Q: What chemical problem does this site on the pyocin activator protein PrtN pose?

A: It is largely hydrophobic, with helical side chains beside loops carrying charged groups. A binder has to cover the greasy surface while accommodating its polar neighbours.

Q: The target sequence is: MNTPFLLIAMYDARAVIPIEWVARDFFSHLTAEKLVRKISAGDIALPLVRIEDSARCAKGVALLDLAAYIDRRVEAARKECQQLTGQG

The starting antibody Fv, numbered sequentially along each chain, is: VH: QVQLQESGPGLVKPSETLSLTCTVSGGLSENAFWSWIRQPPGKGLEWIGYIHIDGFTKYNPSLKSRVTISVDTAKNQFSLNLNSVTAADTAVYYCARLVLNYDERRRGWLIMDVWGQGTPVTVSS VL: DIVMTQSPLSLPVTPGEPASMSCRSSQSLLDVFGLNYLDWYLQKPGQSPQLLIYLASNRFSGVSDRFSGSGSGTNFTLKISRVEAEDVGVYYCMQNVRGPFTFGPGTKVDIK

The two are predicted to dock like this:
Amino acid sequence: MNTPFLLIAMYDARAVIPIEWVARDFFSHLTAEKLVRKISAGDIALPLVRIEDSARCAKGVALLDLAAYIDRRVEAARKECQQLTGQG
Amino acid sequence: QVQLQESGPGLVKPSETLSLTCTVSGGLSENAFWSWIRQPPGKGLEWIGYIHIDGFTKYNPSLKSRVTISVDTAKNQFSLNLNSVTAADTAVYYCARLVLNYDERRRGWLIMDVWGQGTPVTVSS
Amino acid sequence: DIVMTQSPLSLPVTPGEPASMSCRSSQSLLDVFGLNYLDWYLQKPGQSPQLLIYLASNRFSGVSDRFSGSGSGTNFTLKISRVEAEDVGVYYCMQNVRGPFTFGPGTKVDIK
Repeated sequence: MNTPFLLIAMYDARAVIPIEWVARDFFSHLTAEKLVRKISAGDIALPLVRIEDSARCAKGVALLDLAAYIDRRVEAARKECQQLTGQG
Repeated sequence: QVQLQESGPGLVKPSETLSLTCTVSGGLSENAFWSWIRQPPGKGLEWIGYIHIDGFTKYNPSLKSRVTISVDTAKNQFSLNLNSVTAADTAVYYCARLVLNYDERRRGWLIMDVWGQGTPVTVSS
Repeated sequence: DIVMTQSPLSLPVTPGEPASMSCRSSQSLLDVFGLNYLDWYLQKPGQSPQLLIYLASNRFSGVSDRFSGSGSGTNFTLKISRVEAEDVGVYYCMQNVRGPFTFGPGTKVDIK
């Protein structure tokens, strides 16, 4: 699957996806606030975009960074599966 | 070099389906969307929608209930079906490649860098 | 939908002189990376549109350096430093910051 083109179609060509949508669509176990905290703590390797330099600013994720993150998580899962089945 | 050519009937009766095909010499790249745009006589341009070879589509909401865009990778073609046409659908129809570009900072943008010649379609009884 | 407007709608020009036209959008086309998702197309008489300028100010491959684009946010300008007869046609701005992609109504450039 070509993840950038999927996300472009899904999000109407937005370059930056609102953090609330990222949480809803890819981190449904987290509120947007918890997602921001985990990103800021370094627990989730996903660059956070702040619209301005204020703590209350709107936040999001660049579409191409989200695509790369998804691809990395899929690759990590594939490697784990190979290790657990002894193919790796 | 990529070249696009529209084909299909130039005359369609009201209430029928307009069907057009774009043939892409040089092949349907997976690194682009493939788009349809139209232009009524003496008027401006209207984006209809696009498709990716993996089947991801997006349509202009003004046409979404009547439009289907499809791809045939074996023939290097993508197609437009527009149902229930009226005189308002009379236009020149263009296909275009909508290519995704990046820079080193992973900033992306889309451009329509290659267009077909256009094919006129008249909707008339 | 993002509404695009252009002025003037008709621009009579004299060969050898400069020309300028503007495009406005109902919403900002600027993202947080500093990119303005505004493209300019020229449609010469009897031809399909061709890309001139992308991201507000970058000339597409093969486009004469007589063309320059500028602006940011909601307000954009296309300039021709010295108009030539081959520049006759309709100039469209288009936004692709989000779908549906929308074009302005065009500025028709004609020789006086």

How do they meet?

A: Heavy-chain F33, H52, F56 and L100 surround target F5, and some also reach L6 or I8. The light chain covers target D12 through V16, along with V49, I51 and A62. All structures and outcomes here are computed, not measured.

Q: How do heavy-chain N31D and L100I change affinity?

A: They probably lower it sharply. In the parent sequence, the best design so far, L100 rests against target F5 and I8, while N31 grazes F5. The variant has no reliable placement. Earlier side-chain branching or a new charge beside this greasy patch could be responsible.

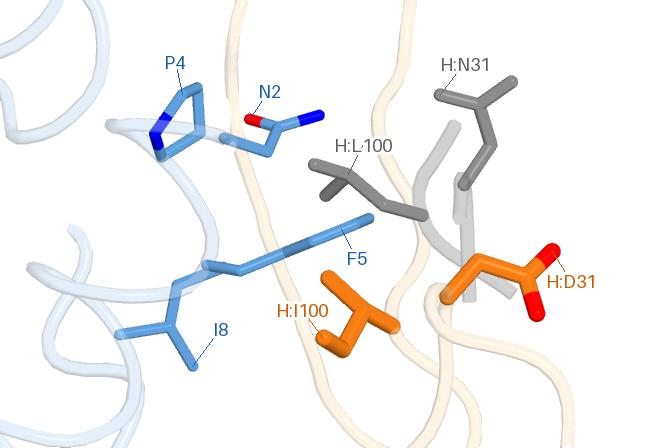
Heavy-chain L100I and N31D near target F5 and I8, with old side chains gray, new ones orange and target residues blue. Only one of the repeated predictions is pictured each time, with dashes for its possible hydrogen bonds; a bond that most other predictions lack is treated as absent in the text.

Q: In what direction, if any, would light-chain G99H and F101H move binding?

A: Downward, by prediction. G99 makes a backbone-to-backbone hydrogen bond with target D12. H99 still bonds to D12 and touches A13, but H101 gives up the phenylalanine's hold on A13. Heavy-chain K58 and light-chain V32 also lose packing, suggesting a wider disturbance.

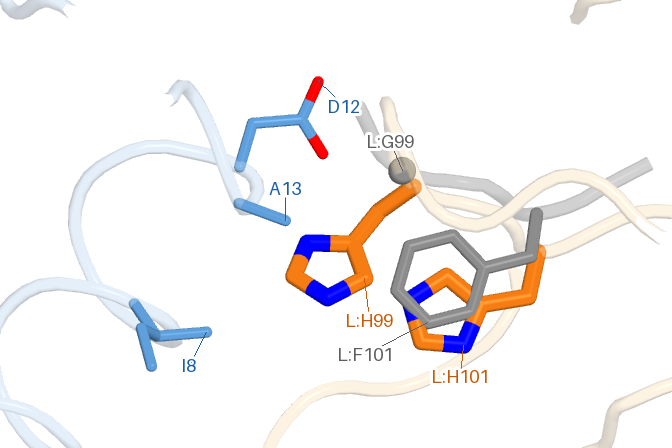
Light-chain G99H and F101H near target I8, D12 and A13.

Q: Should I expect heavy-chain Y50G with light-chain F101W to leave binding intact?

A: Expect a change much for the worse. Y50 only skims target I8 and A9, and F101 lies against A13. No dependable complex emerges, perhaps because glycine leaves a cavity or tryptophan crowds the target loop.

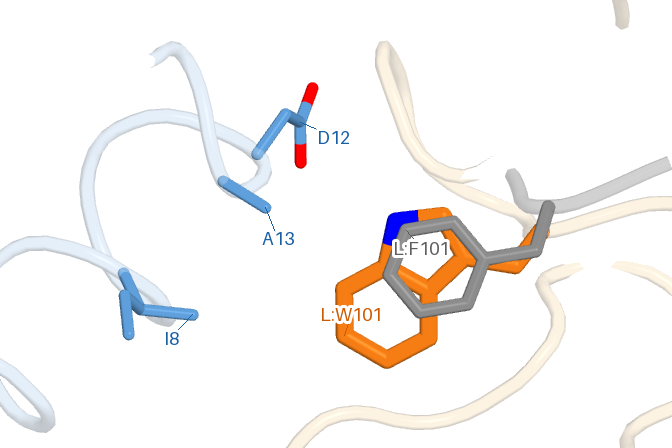
Light-chain F101W near target I8, D12 and A13.

Q: Can I order heavy-chain E30D, N31D and F56I with light-chain G99L without risking binding?

A: No, predicted binding drops steeply. E30 and N31 sit at the fringe of target F5, F56 covers F5 and L6, and G99 bonds to D12. Losing the ring or crowding the glycine's position might hurt, but the variant's placement is too uncertain to tell.

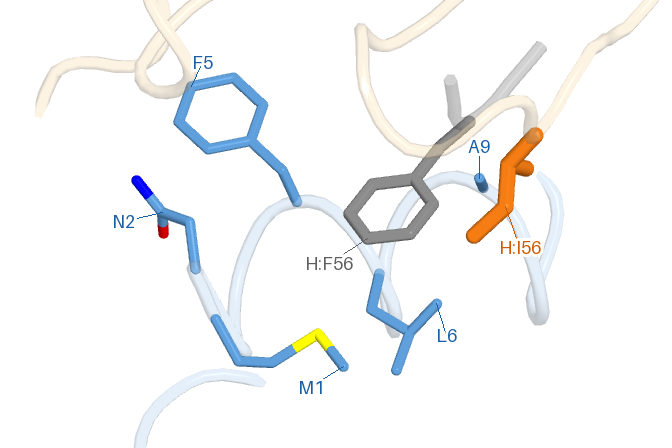
Heavy-chain F56I near target N2, F5, L6 and A9.

Q: Do light-chain F33V and R98M reduce affinity?

A: Yes, modelled affinity decreases. F33 lies against target V16 and A62, whereas valine only brushes A15 and V16 and may be too short. M98 removes a like-charge pairing with target R14 but also the packing against it. Light-chain V32 picks up V16, apparently without compensating.

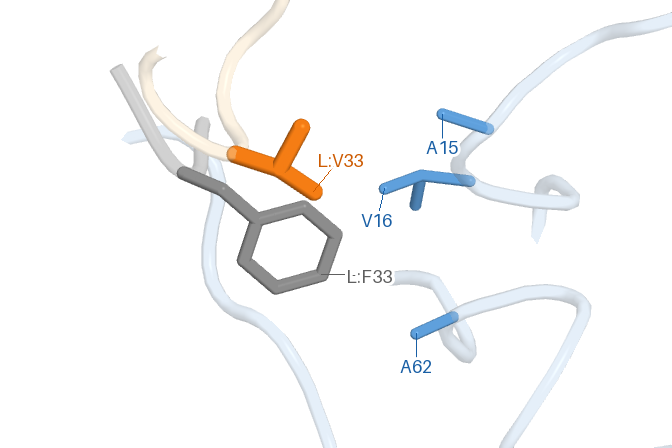
Light-chain F33V near target A15, V16 and A62.

Q: How do heavy-chain D54N and G108F change affinity?

A: They probably raise it. G108 hardly reaches target L64, but F108 nestles among I8, R14, A15, L63 and L64. N54 turns a faint contact with target N2 into a hydrogen bond. Heavy-chain Y102 and light-chain Y37 lose some packing. Filling a hydrophobic hollow plausibly helps, though either replacement could contribute. This becomes the parent sequence.

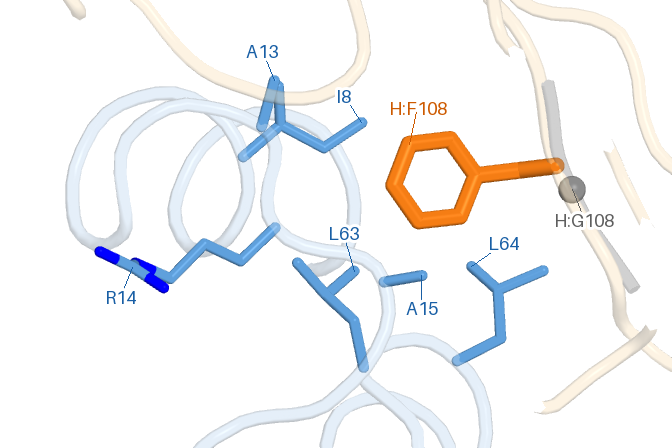
Heavy-chain G108F among target I8, A13, R14, A15, L63 and L64.

Q: Which way would heavy-chain F33N and F108S move binding?

A: Far downward, the predictions say. F33 covers target F5, I8 and A9, and F108 also meets I8. With both rings exchanged for small polar groups, no convincing complex forms. The starting design manages with glycine at 108, which casts suspicion on F33N.

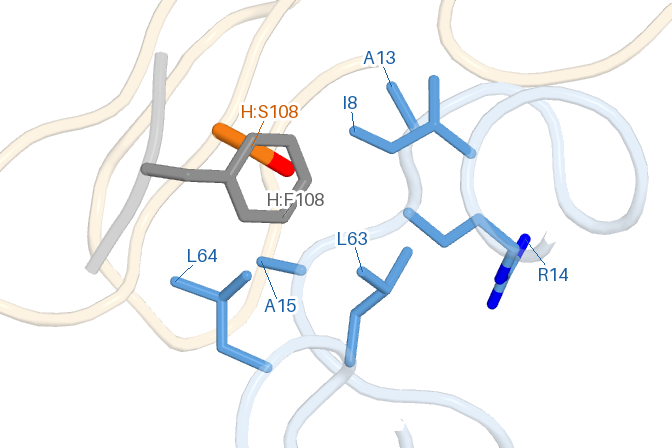
Heavy-chain F108S near target I8, A13, R14, A15, L63 and L64.

Q: Should I expect heavy-chain F33S and F56Y to preserve binding or change it?

A: Expect it to worsen greatly. Y56 keeps the phenylalanine's contacts with target N2, F5 and L6. S33 retains F5 but loses I8 and A9, while heavy-chain L100 slips off I8 and K58 stops packing against A9. The missing ring at 33 is the likelier cause.

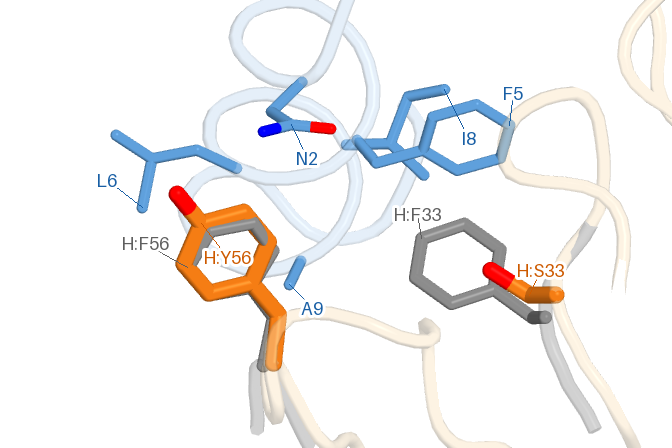
Heavy-chain F56Y and F33S near target F5, L6, I8 and A9.

Q: Can I safely order heavy-chain F33P, F56L, T57N and Y102R?

A: No, binding likely falls a long way. P33 holds only target F5, and L56 only L6. Positions 57 and 102 contribute little before or after. Heavy-chain L100 again leaves I8, consistent with F33 supporting its neighbours on this helix.

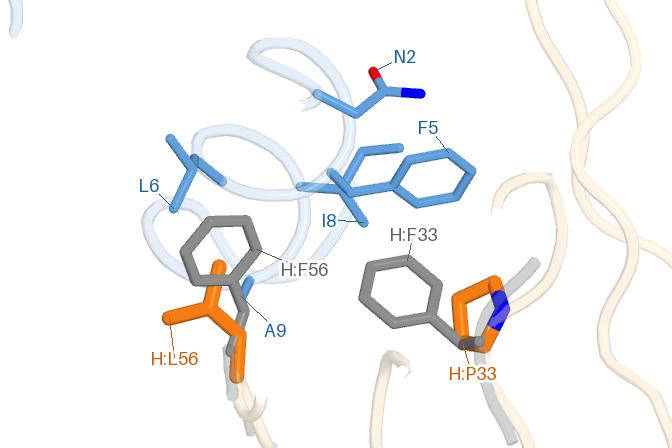
Heavy-chain F56L and F33P near target F5, L6, I8 and A9.

Q: Do heavy-chain F56M and L100M reduce affinity?

A: Yes, computed affinity declines. M100 keeps target F5 and I8 and adds P4. M56 keeps L6 and gains A9 but abandons N2 and F5, while heavy-chain F33 loses A9. A flexible chain may be a poor substitute for a flat ring against F5.

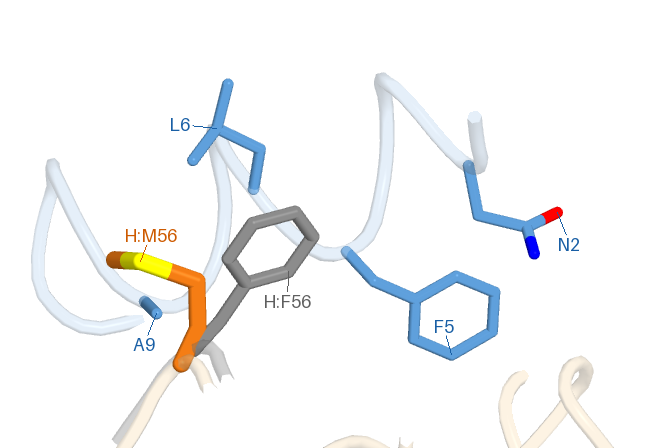
Heavy-chain F56M near target N2, F5, L6 and A9.

Q: What do heavy-chain L100K and R106W do to affinity?

A: They probably cut it severely. The parent's R106 touches target L64 and forms a salt bridge with D65, while L100 meets F5 and I8. The variant cannot be placed confidently. Burying a lysine in that hydrophobic patch seems costly, though the tryptophan may contribute.

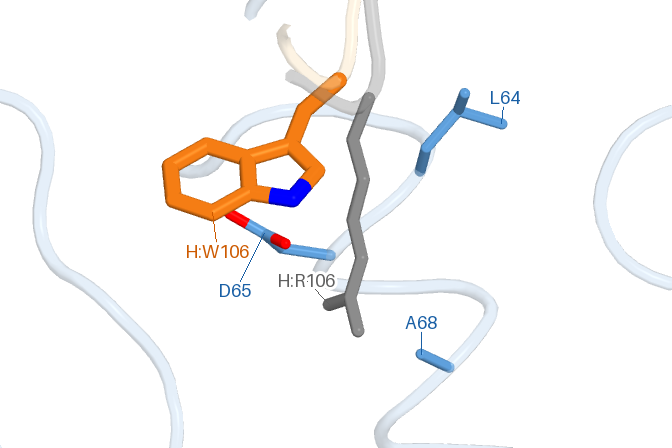
Heavy-chain R106W, overlaid on the parent's pose, near target L64, D65 and A68.

Q: In what direction, if any, would heavy-chain T57L and R106Y move binding?

A: Neither way; predicted binding stays about level. Y106 keeps target L64 but gives up the D65 salt bridge, which therefore looks dispensable. L57, like threonine, only grazes A9, and heavy-chain Y50 takes over packing there from K58. The parent sequence stays.

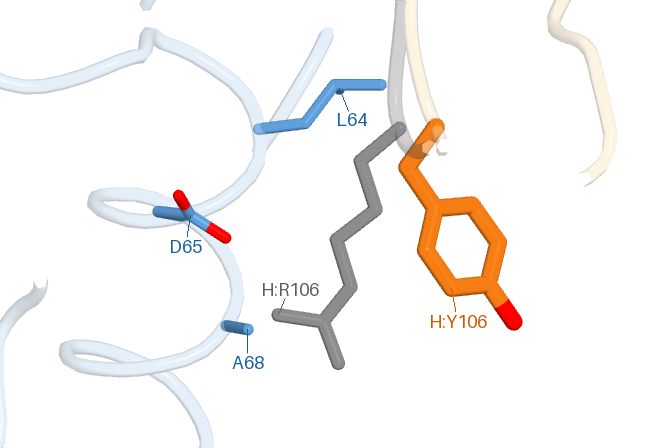
Heavy-chain R106Y near target L64, D65 and A68.

Q: Should I expect heavy-chain T57W with light-chain Y37K to alter binding?

A: Expect a change for the better. Old and new side chains alike only skim the target, at A9 and A15 respectively, so direct contacts do not explain it. The effect may be indirect, since light-chain D31 now rests on A15 and V32 on V16. Both replacements enter the parent sequence.

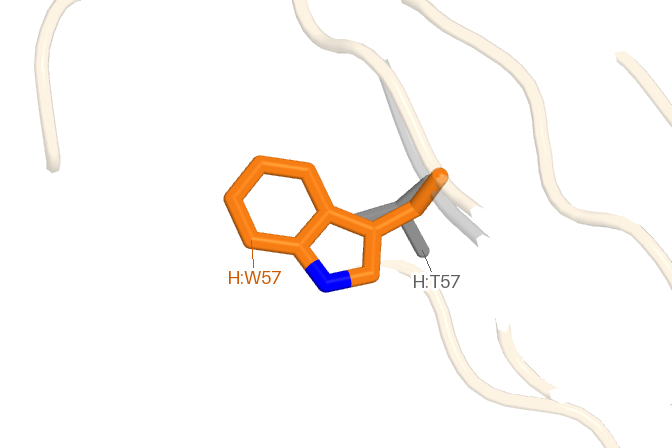
Heavy-chain T57W, with no target residue close enough to be drawn.

Q: Can I order heavy-chain E30Y with light-chain K37F without losing binding?

A: No, binding likely drops. In this parent, E30 hydrogen-bonds to target N2, which tyrosine merely brushes. F37 loses the lysine's faint touch on A15, and light-chain D31, V32 and F33 shed contacts with A15 or V16. Either the lost bond or the loosened loop could account for it.

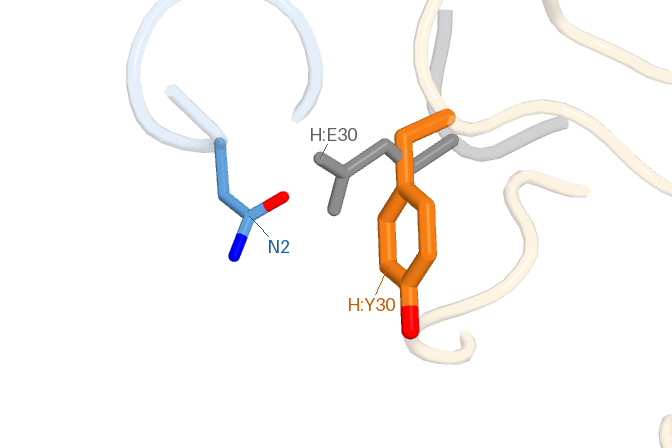
Heavy-chain E30Y near target N2.

Q: Do heavy-chain V99Q, Y102I and R106G with light-chain F33L reduce affinity?

A: No, predicted affinity increases. Position 99 has no lasting target contact either way, and I102 keeps the tyrosine's contact with target L64. G106 forfeits the D65 salt bridge and most contact with L64. Light-chain L33 retains V16 but releases A15 and A62. Heavy-chain K58 regains packing on A9 as H52 leaves N2. These mostly reduced contacts do not explain the gain, and no single replacement can be credited. All four are kept.

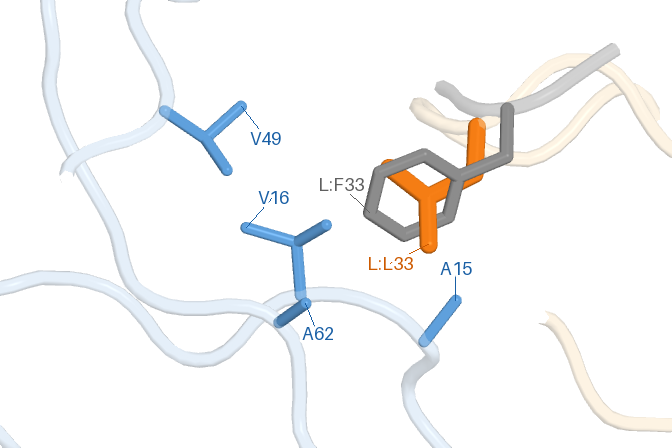
Light-chain F33L near target A15, V16, V49 and A62.

Q: Which design comes out best?

A: That variant, which is predicted to bind far better than the start, with a confidently modelled interface. It carries heavy-chain D54N, T57W, V99Q, Y102I, R106G and G108F, plus light-chain F33L and Y37K.

Its sequence is: VH: QVQLQESGPGLVKPSETLSLTCTVSGGLSENAFWSWIRQPPGKGLEWIGYIHINGFWKYNPSLKSRVTISVDTAKNQFSLNLNSVTAADTAVYYCARLQLNIDERGRFWLIMDVWGQGTPVTVSS VL: DIVMTQSPLSLPVTPGEPASMSCRSSQSLLDVLGLNKLDWYLQKPGQSPQLLIYLASNRFSGVSDRFSGSGSGTNFTLKISRVEAEDVGVYYCMQNVRGPFTFGPGTKVDIK

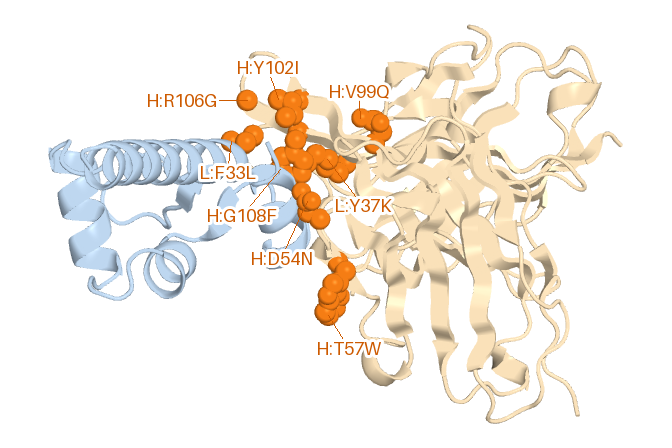
The whole final complex, with the target pale blue, the binder pale orange and side chains that differ from the start as orange spheres.

Q: What does this target want from a binder?

A: The predictions favor hydrophobic cover over target F5, L6, I8 and A9, from rings at heavy-chain 33 and 56 and leucine at 100. They also favor phenylalanine at heavy-chain 108, reaching between target I8, A15, L63 and L64. In the light chain, G99 and F101 suit target D12 and A13, while V32 and L33 cover V16. Polar partners belong at the edges, with heavy-chain N54 at target N2 and K58 at D12. The salt bridge to target D65 appears optional.

The predictions argue against shrinking heavy-chain F33, removing the ring at heavy-chain 56, putting charge at heavy-chain 100, or disturbing light-chain G99 and F101. Because every variant combines replacements, each preference remains an inference.